An antibody approaching this site on a DUF2384 domain-containing protein faces a mixed chemical problem. Two helices offer hydrophobic side chains alongside charged ones, while neighbouring loops offer rings and polar backbone. Burying such a surface pays only if the shapes fit and the polar groups stripped of water find new partners. Every structure and outcome here comes from prediction, and nothing has been measured.

Target: MNYASWDLSTAAAKISKGLPLRILTDIQKRLELSNTELAEAISIPVRTLARRRNEKRLSPTESERAWRIARLIDRAAEVLGGEEKARKWMKGPNYALGNVSPIEMAKTEPGTEIVEQLLGQIEHGIPV

Starting antibody Fv: VH: QVQLQQSGAELVRPGTSVKISCKASGYTFKKYFIGWVKQRPGHGLEWIGDINPGNGRINYNEKFKGKATLTADTSSSTAYMQLSSLTSEDSAVYFCATVGLALSYWGQGTTLTVSS VL: DIQMTQSSSSFSVSLGDRTTITCKASEDIIILLAWFQQKPGNAPRLLISGANKLQTGVPSRFSGSGSGKDYTLSITSLQTEDVATYYCQQGLRSPGTFGGGTKLEIK

In silico complex, binder last:
Amino acid sequence: MNYASWDLSTAAAKISKGLPLRILTDIQKRLELSNTELAEAISIPVRTLARRRNEKRLSPTESERAWRIARLIDRAAEVLGGEEKARKWMKGPNYALGNVSPIEMAKTEPGTEIVEQLLGQIEHGIPV
Amino acid sequence: QVQLQQSGAELVRPGTSVKISCKASGYTFKKYFIGWVKQRPGHGLEWIGDINPGNGRINYNEKFKGKATLTADTSSSTAYMQLSSLTSEDSAVYFCATVGLALSYWGQGTTLTVSS
Amino acid sequence: DIQMTQSSSSFSVSLGDRTTITCKASEDIIILLAWFQQKPGNAPRLLISGANKLQTGVPSRFSGSGSGKDYTLSITSLQTEDVATYYCQQGLRSPGTFGGGTKLEIK
Repeated sequence: MNYASWDLSTAAAKISKGLPLRILTDIQKRLELSNTELAEAISIPVRTLARRRNEKRLSPTESERAWRIARLIDRAAEVLGGEEKARKWMKGPNYALGNVSPIEMAKTEPGTEIVEQLLGQIEHGIPV
Repeated sequence: QVQLQQSGAELVRPGTSVKISCKASGYTFKKYFIGWVKQRPGHGLEWIGDINPGNGRINYNEKFKGKATLTADTSSSTAYMQLSSLTSEDSAVYFCATVGLALSYWGQGTTLTVSS
Repeated sequence: DIQMTQSSSSFSVSLGDRTTITCKASEDIIILLAWFQQKPGNAPRLLISGANKLQTGVPSRFSGSGSGKDYTLSITSLQTEDVATYYCQQGLRSPGTFGGGTKLEIK
């Protein structure tokens, strides 16, 4: 699934209805996360994550958080040249982020914007 | 337009301290970390640490903990590095540089000579 | 720390020749590699970031390539102003380590 390819109106509509749990499976597989790590990455308690698996869909808020992470993974794979490079980059502490990992930064929308800007800089060179 | 202007050369005695300044202009000071680099003849370039002027967070190379102290003054757009308990091993040229994806803009360097 | 190795400390080259400088990282740095040029008495100058992104004002005879652990700086048609020492630096993890440098000399 390529979550970065959704136009904004499509993404907003799908997020408002709640995304299917497949997005969590996609994130978990691509980043090789435990259930605890997945819950942390999308900022929900582990018990809430377990309950959502029985409900088949995420809440709109949870969907927005999951979509932020999923589209960053898609962008990172495109810019850095593959899934393995994207995984290593997303999970590792990053010098340009003050030794915080991209996945940790992406827990908030401002942090996600910083990671998106960093990927843009990598793709196009340093803007100064 | 982006410019980092460092303080002038220092000749000091062992056991003393020195404070090198790095004044930034031509960009928003709080947006980029300021990194510090040591260069001795024959030893290449060595990263000392960096400081985020926006929130004051500092990263040190473990080798320089206790030797270097980094500070920044946002009102004057100036970063500082204090080197303490100086020895001849500290004689070097020291650079400051803006830190983004890479060390994009560099100061002119400050030569430190530690001599008895 | 990530070690950055430049296997040659110096080259002797002729004007107009193509020259290649290599840099090897001790672990995968993805593509987060920068190249710097330094002339005696001056600060280093950033030439290339992100392994292959040429900086504004740097002549097009400079280029970079590589990914993972192995990186290359190429200079085509060497000019007199290209005589300098060249350093690589990884930008993935703190501390941002430099290679030992490679000095270009004229034959």

Numbering runs sequentially along each chain, without an antibody scheme. Binder residues are marked heavy or light, and all others belong to the target. Each step changes the parent, meaning the best design so far.

Step 1 combines light D28H and light Q55M. Light Asp28 forms a salt bridge with Lys88, and light Gln55 grazes Ile126. Together the changes sharply decrease predicted affinity, and the parent stays. The variant cannot be placed reliably on the target. Losing the negative charge beside a lysine is a plausible cause, though the methionine may contribute.

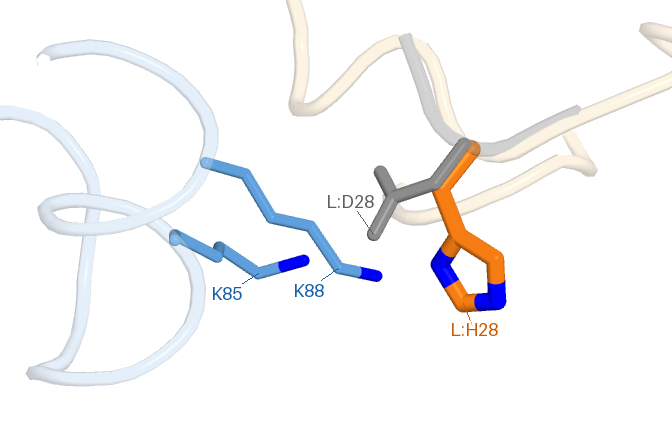
Light D28H near target Lys85 and Lys88, overlaid on the parent's pose, with the old side chain gray, the new one orange and target residues blue. The close-ups each come from a single predicted structure, whose polar contacts are dashed; the text counts only contacts that most of the models share.

Step 2 tries heavy N52F and light I31P. Heavy Asn52 has no consistent partner, while light Ile31 rests against Leu80 and Ile122. The pair is predicted to be highly detrimental to binding and is dropped. No trustworthy complex emerges. Proline restricts the backbone and may distort light CDR1 where it meets those hydrophobic residues.

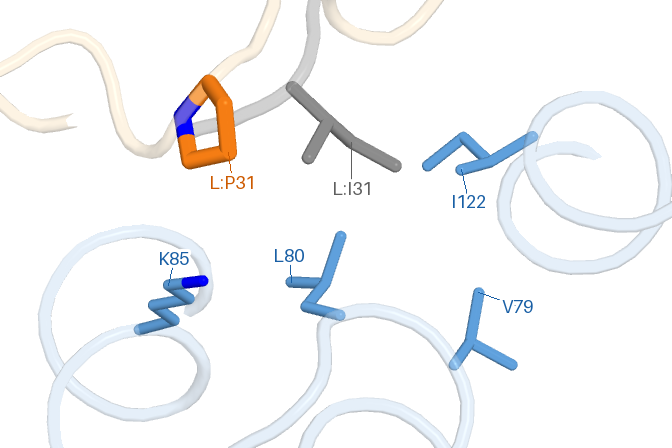
Light I31P with target Val79, Leu80, Lys85 and Ile122.

Step 3 makes heavy F33Y and heavy V99R. Heavy Phe33 lies against Gly98, and heavy Val99 only brushes Tyr95. With both in place, the binder is predicted to outbind the parent, and it becomes the new parent. Heavy Arg99 lies along Tyr95 and hydrogen-bonds to its backbone, while heavy Tyr33 merely skims Ala96 and Gly98. Arginine's reach and hydrogen-bond donors could explain the gain, but neither change is tested alone.

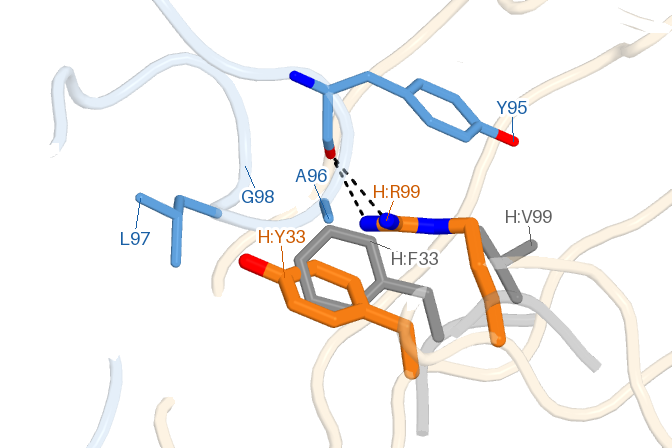
Heavy V99R and F33Y beside target Tyr95, Ala96, Leu97 and Gly98.

Step 4 pairs heavy K31Y with light R93K. Heavy Lys31 makes no lasting contact, and light Arg93 lightly touches Pro93 and Tyr95. In the model, this mutant looks like a big step backward and is set aside. Heavy Tyr31 finds no partner, and light Lys93 still brushes Tyr95. Such small contact differences do not explain the loss.

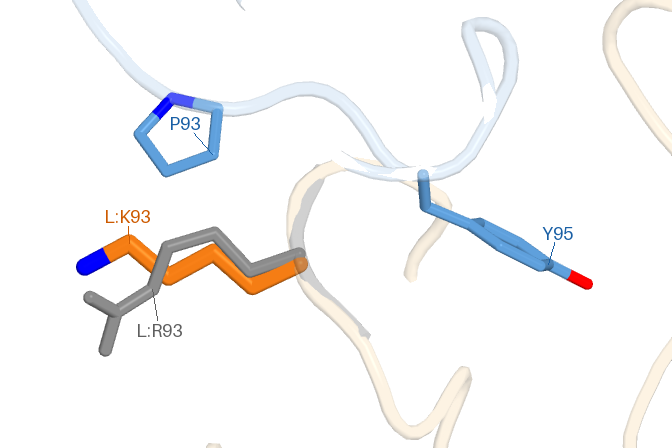
Light R93K near target Pro93 and Tyr95.

Step 5 introduces light G91Q and light G96A in CDR3, where both glycines only graze Tyr95. The changes greatly increase predicted affinity and are carried forward. Both new side chains press against Tyr95, probably filling space around it, and replacing glycines may also steady the loop. The gain comes despite light Asp28 losing its salt bridge to Lys88, light Lys53 losing a hydrogen bond to the Glu123 backbone, and light Arg93 moving near the like-charged Lys88.

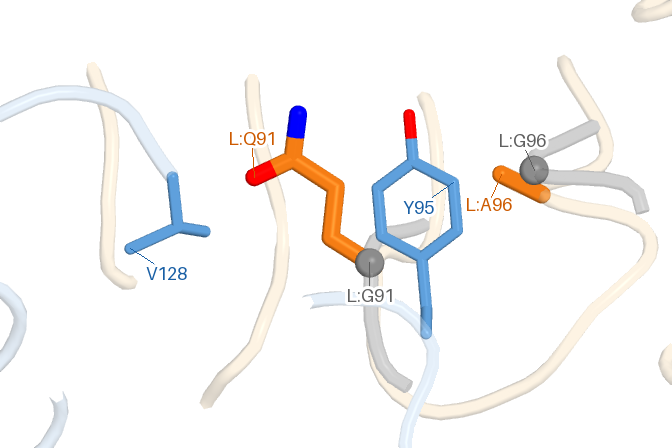
Light G91Q and G96A with target Tyr95 and Val128.

Step 6 makes heavy G100L and heavy A102G. Heavy Gly100 shares a backbone hydrogen bond with Pro127, and heavy Ala102 skims Ile126 and Pro127. Applied to the new parent, the pair is predicted to harm binding severely and is not kept. The backbone bond disappears, and heavy Gly102 has no stable contact. Leucine may be too bulky to let the two backbones meet.

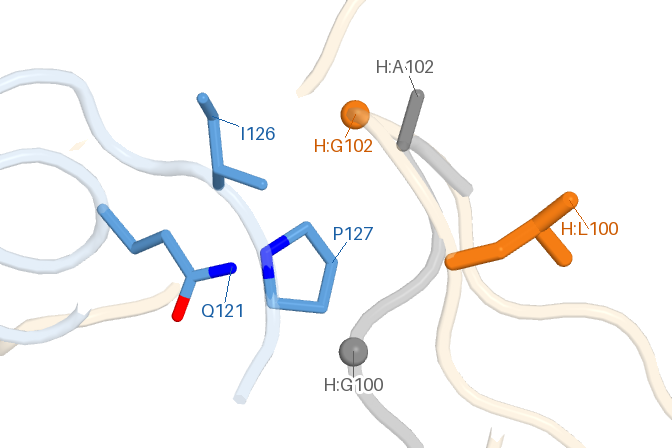
Heavy G100L and A102G near target Gln121, Ile126 and Pro127.

Step 7 combines heavy G100A, at the glycine bonded to Pro127, with light R93L, at the arginine near Lys88. The modelled binder falls far short of the parent, which stays. Its position on the target is uncertain. Any relief of charge repulsion is evidently not enough, perhaps because even a methyl group at heavy 100 disturbs the backbone pairing.

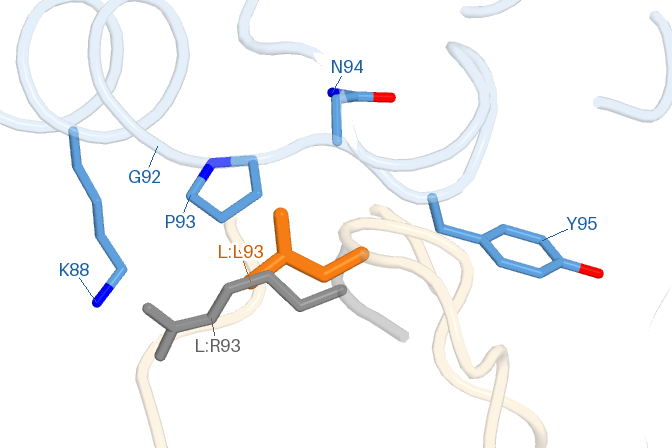
Light R93L, overlaid on the parent's pose, near target Lys88, Pro93 and Tyr95.

Step 8 tries light I30Y and light L32V. Light Ile30 nestles among Leu80, Lys85, Lys88 and Trp89, and light Leu32 meets Ile122. The prediction looks like a major setback, so both are discarded. No dependable arrangement is found. Tyrosine may not fit the isoleucine's niche, and the shorter valine may not reach Ile122.

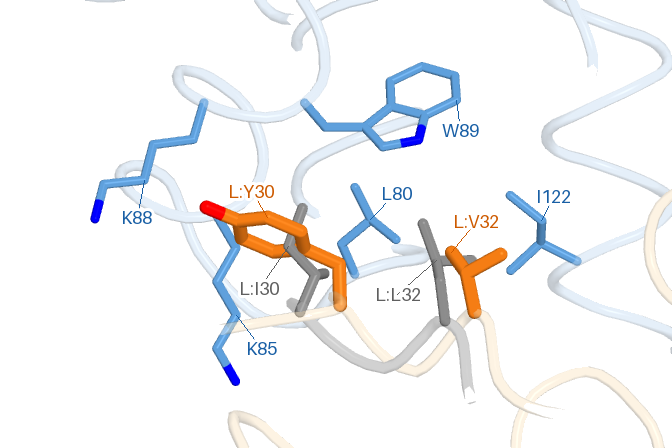
Light I30Y and L32V with target Leu80, Lys85, Lys88, Trp89 and Ile122.

Step 9 pairs heavy G54V, at a position with no regular contact, with light I30A, again in the niche by Leu80 and Trp89. Predicted affinity drops steeply, and the parent stands. The model settles on no clear complex. Alanine would leave the niche underfilled, although valine could also strain heavy CDR2.

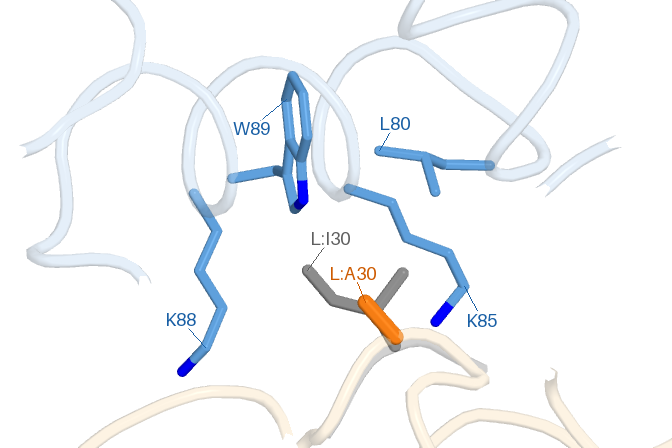
Light I30A, overlaid on the parent's pose, among target Leu80, Lys85, Lys88 and Trp89.

Step 10 makes heavy R57K and heavy R99Y. Heavy Arg57 brushes Gly98 and Val100, while heavy Arg99 now lies against both Tyr95 and Val128 and hydrogen-bonds to their backbones. The pair is predicted to be very damaging to binding and is rejected. Heavy Lys57 meets Gly98, and heavy Tyr99 contacts and hydrogen-bonds to Tyr95 but misses Val128. The arginine's value may lie in bridging two parts of the target.

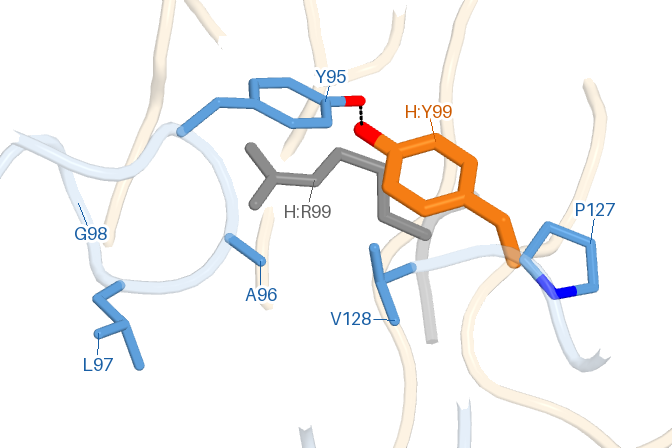
Heavy R99Y with target Tyr95, Ala96, Pro127 and Val128.

Step 11 combines light I30M, in the Leu80 and Trp89 niche, with light L92W, whose original leucine pairs with Tyr95 backbone to backbone. This binder is expected to underperform the parent and is not retained. Light Trp92 keeps the bond and reaches Lys88 and Trp89, but light Met30 holds only the two lysines. Light Ile31 loses Leu80, and light Gln55 loses a hydrogen bond to Gly125. These losses seem to outweigh new contacts made by heavy CDR3.

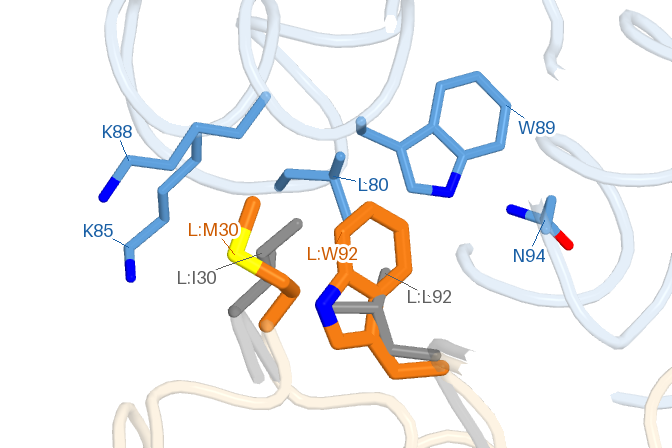
Light L92W and I30M with target Leu80, Lys85, Lys88 and Trp89.

Step 12 tries heavy Y33T and heavy S104F. Heavy Tyr33 skims Leu97 and Gly98, and heavy Ser104 sits against Pro127. By prediction, the mutant looks like a wash, so the parent remains. Heavy Thr33 loses touch with the target, and heavy Phe104 still meets Pro127. Both positions may be tolerant, or the effects may cancel.

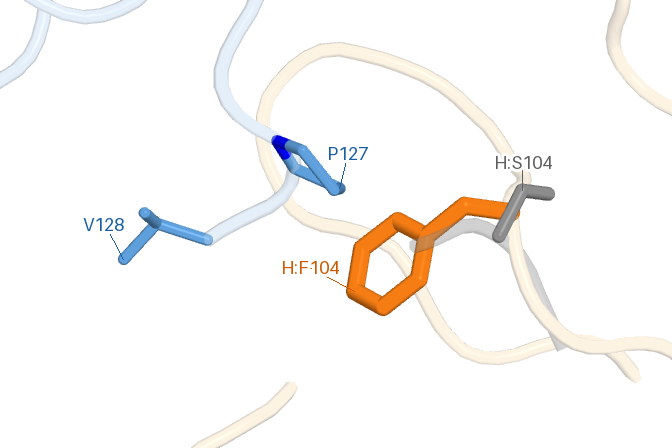
Heavy S104F beside target Pro127 and Val128.

Step 13 introduces light Q55W and light L92Y. Light Gln55 hydrogen-bonds to the Gly125 backbone, as light Leu92 does to that of Tyr95. The changes greatly decrease computed affinity and are dropped. Light Tyr92 preserves its bond, but light Trp55 trades its own for contact with Ile126. That trade may be costly, though an aromatic ring at light 92 also features in step 11.

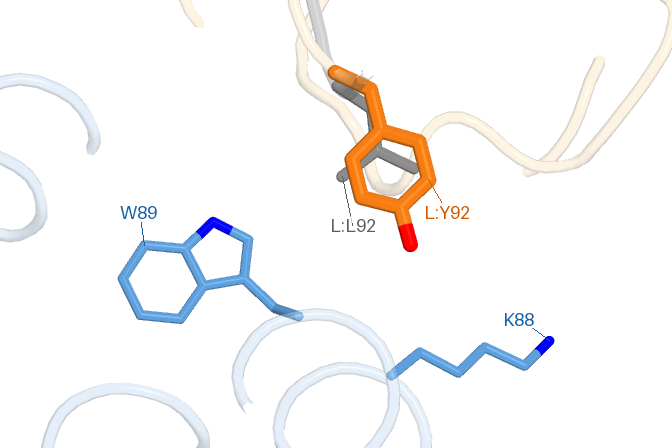
Light L92Y near target Lys88 and Trp89.

Step 14 pairs heavy G100A, at the backbone link to Pro127, with light D28P. In this parent, light Asp28 forms a salt bridge with Lys85 and leans on Lys88, hydrogen-bonding to it through its own backbone. The pair is predicted to be strongly unfavorable for binding and is discarded. No convincing complex results. Proline lacks both the charge and the backbone NH, and alanine may crowd heavy 100, so either could be responsible.

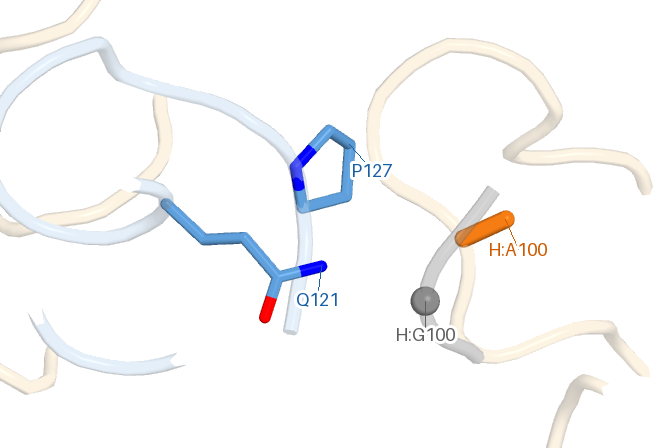
Heavy G100A, overlaid on the parent's pose, near target Gln121 and Pro127.

Step 15 makes heavy D50L and heavy L101I. Heavy Asp50 grazes Tyr95, and heavy Leu101 grazes Ile126 and Pro127. The binder is predicted to trail the parent, which is kept. Heavy Leu50 meets Tyr95, while heavy Ile101 contacts Tyr95, Ala96 and Leu118 and adds a backbone hydrogen bond. However, heavy Arg99 no longer rests on Tyr95, suggesting that the newcomers displace a more useful contact.

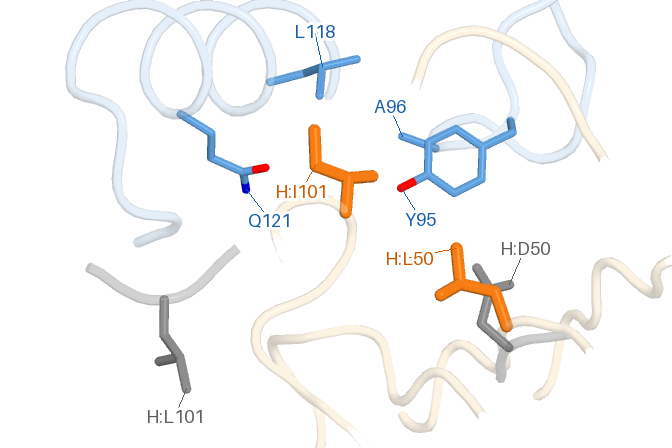
Heavy L101I and D50L with target Tyr95, Ala96, Leu118 and Gln121, the parent overlaid on the new pose.

Step 16 combines heavy R99M and heavy S104Q, replacing the bridge between Tyr95 and Val128 and a contact with Pro127. The modelled mutant looks like a step backward and is left behind. Heavy Met99 still touches Tyr95, heavy Gln104 only skims Ile126 and Pro127, and light Gln91 loses its hold on Tyr95. Methionine cannot donate arginine's hydrogen bonds, which likely contributes.

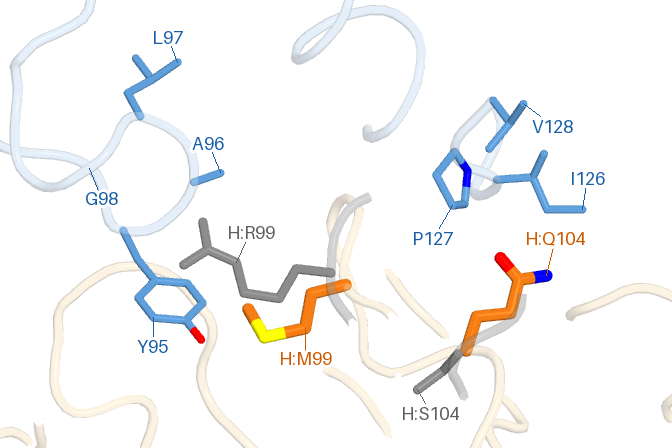
Heavy R99M and S104Q with target Tyr95, Ile126, Pro127 and Val128.

Step 17 tries heavy L101N and light S94G. Heavy Leu101 brushes Ile126 and Pro127, and light Ser94 brushes Tyr95 and Asn99. The changes lower predicted affinity, and the parent stays. Heavy Asn101 meets Gln121, and the light Gly94 backbone hydrogen-bonds to Asn99. The contacts do not account for the decline, although glycine may loosen the loop.

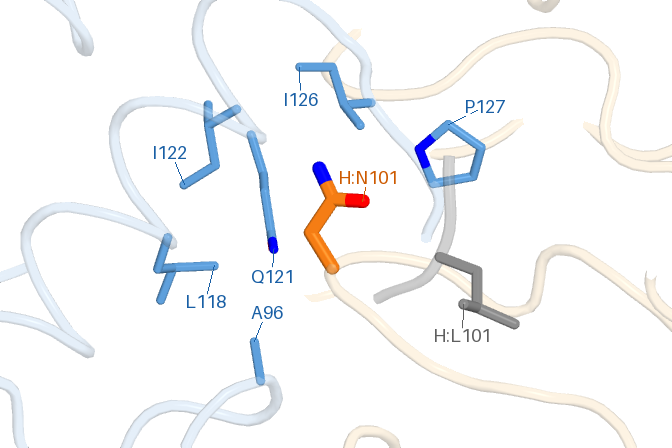
Heavy L101N near target Gln121, Ile126 and Pro127, the parent overlaid on the new pose.

The best design is that of step 5, carrying heavy F33Y and V99R with light G91Q and G96A. Its interface is confidently modelled, and it is predicted to bind far better than the start.

Final design: VH: QVQLQQSGAELVRPGTSVKISCKASGYTFKKYYIGWVKQRPGHGLEWIGDINPGNGRINYNEKFKGKATLTADTSSSTAYMQLSSLTSEDSAVYFCATRGLALSYWGQGTTLTVSS VL: DIQMTQSSSSFSVSLGDRTTITCKASEDIIILLAWFQQKPGNAPRLLISGANKLQTGVPSRFSGSGSGKDYTLSITSLQTEDVATYYCQQQLRSPATFGGGTKLEIK

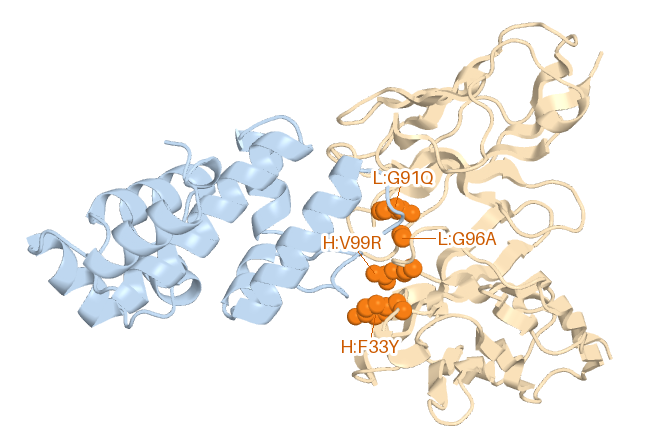
The final complex, with the target pale blue, the binder pale orange and the changed side chains as orange spheres.

Because changes come in pairs, individual preferences remain inferences. The predictions favor enclosing Tyr95 with heavy Trp47, light Gln91 and light Ala96, while light Leu92 pairs with its backbone. They favor a long hydrogen-bond donor, arginine, at heavy 99 to link Tyr95 with Val128, glycine at heavy 100 against Pro127, and a polar glutamine at light 55 for Gly125. On the helices, they favor branched hydrophobic residues at light 30 to 32 against Leu80, Trp89 and Ile122, with acidic light Glu27 and Asp28 facing Lys88 and Lys85. They disfavor proline in light CDR1, reshaping light Ile30, adding a side chain at heavy 100, and gaining extra contacts at the expense of these anchors.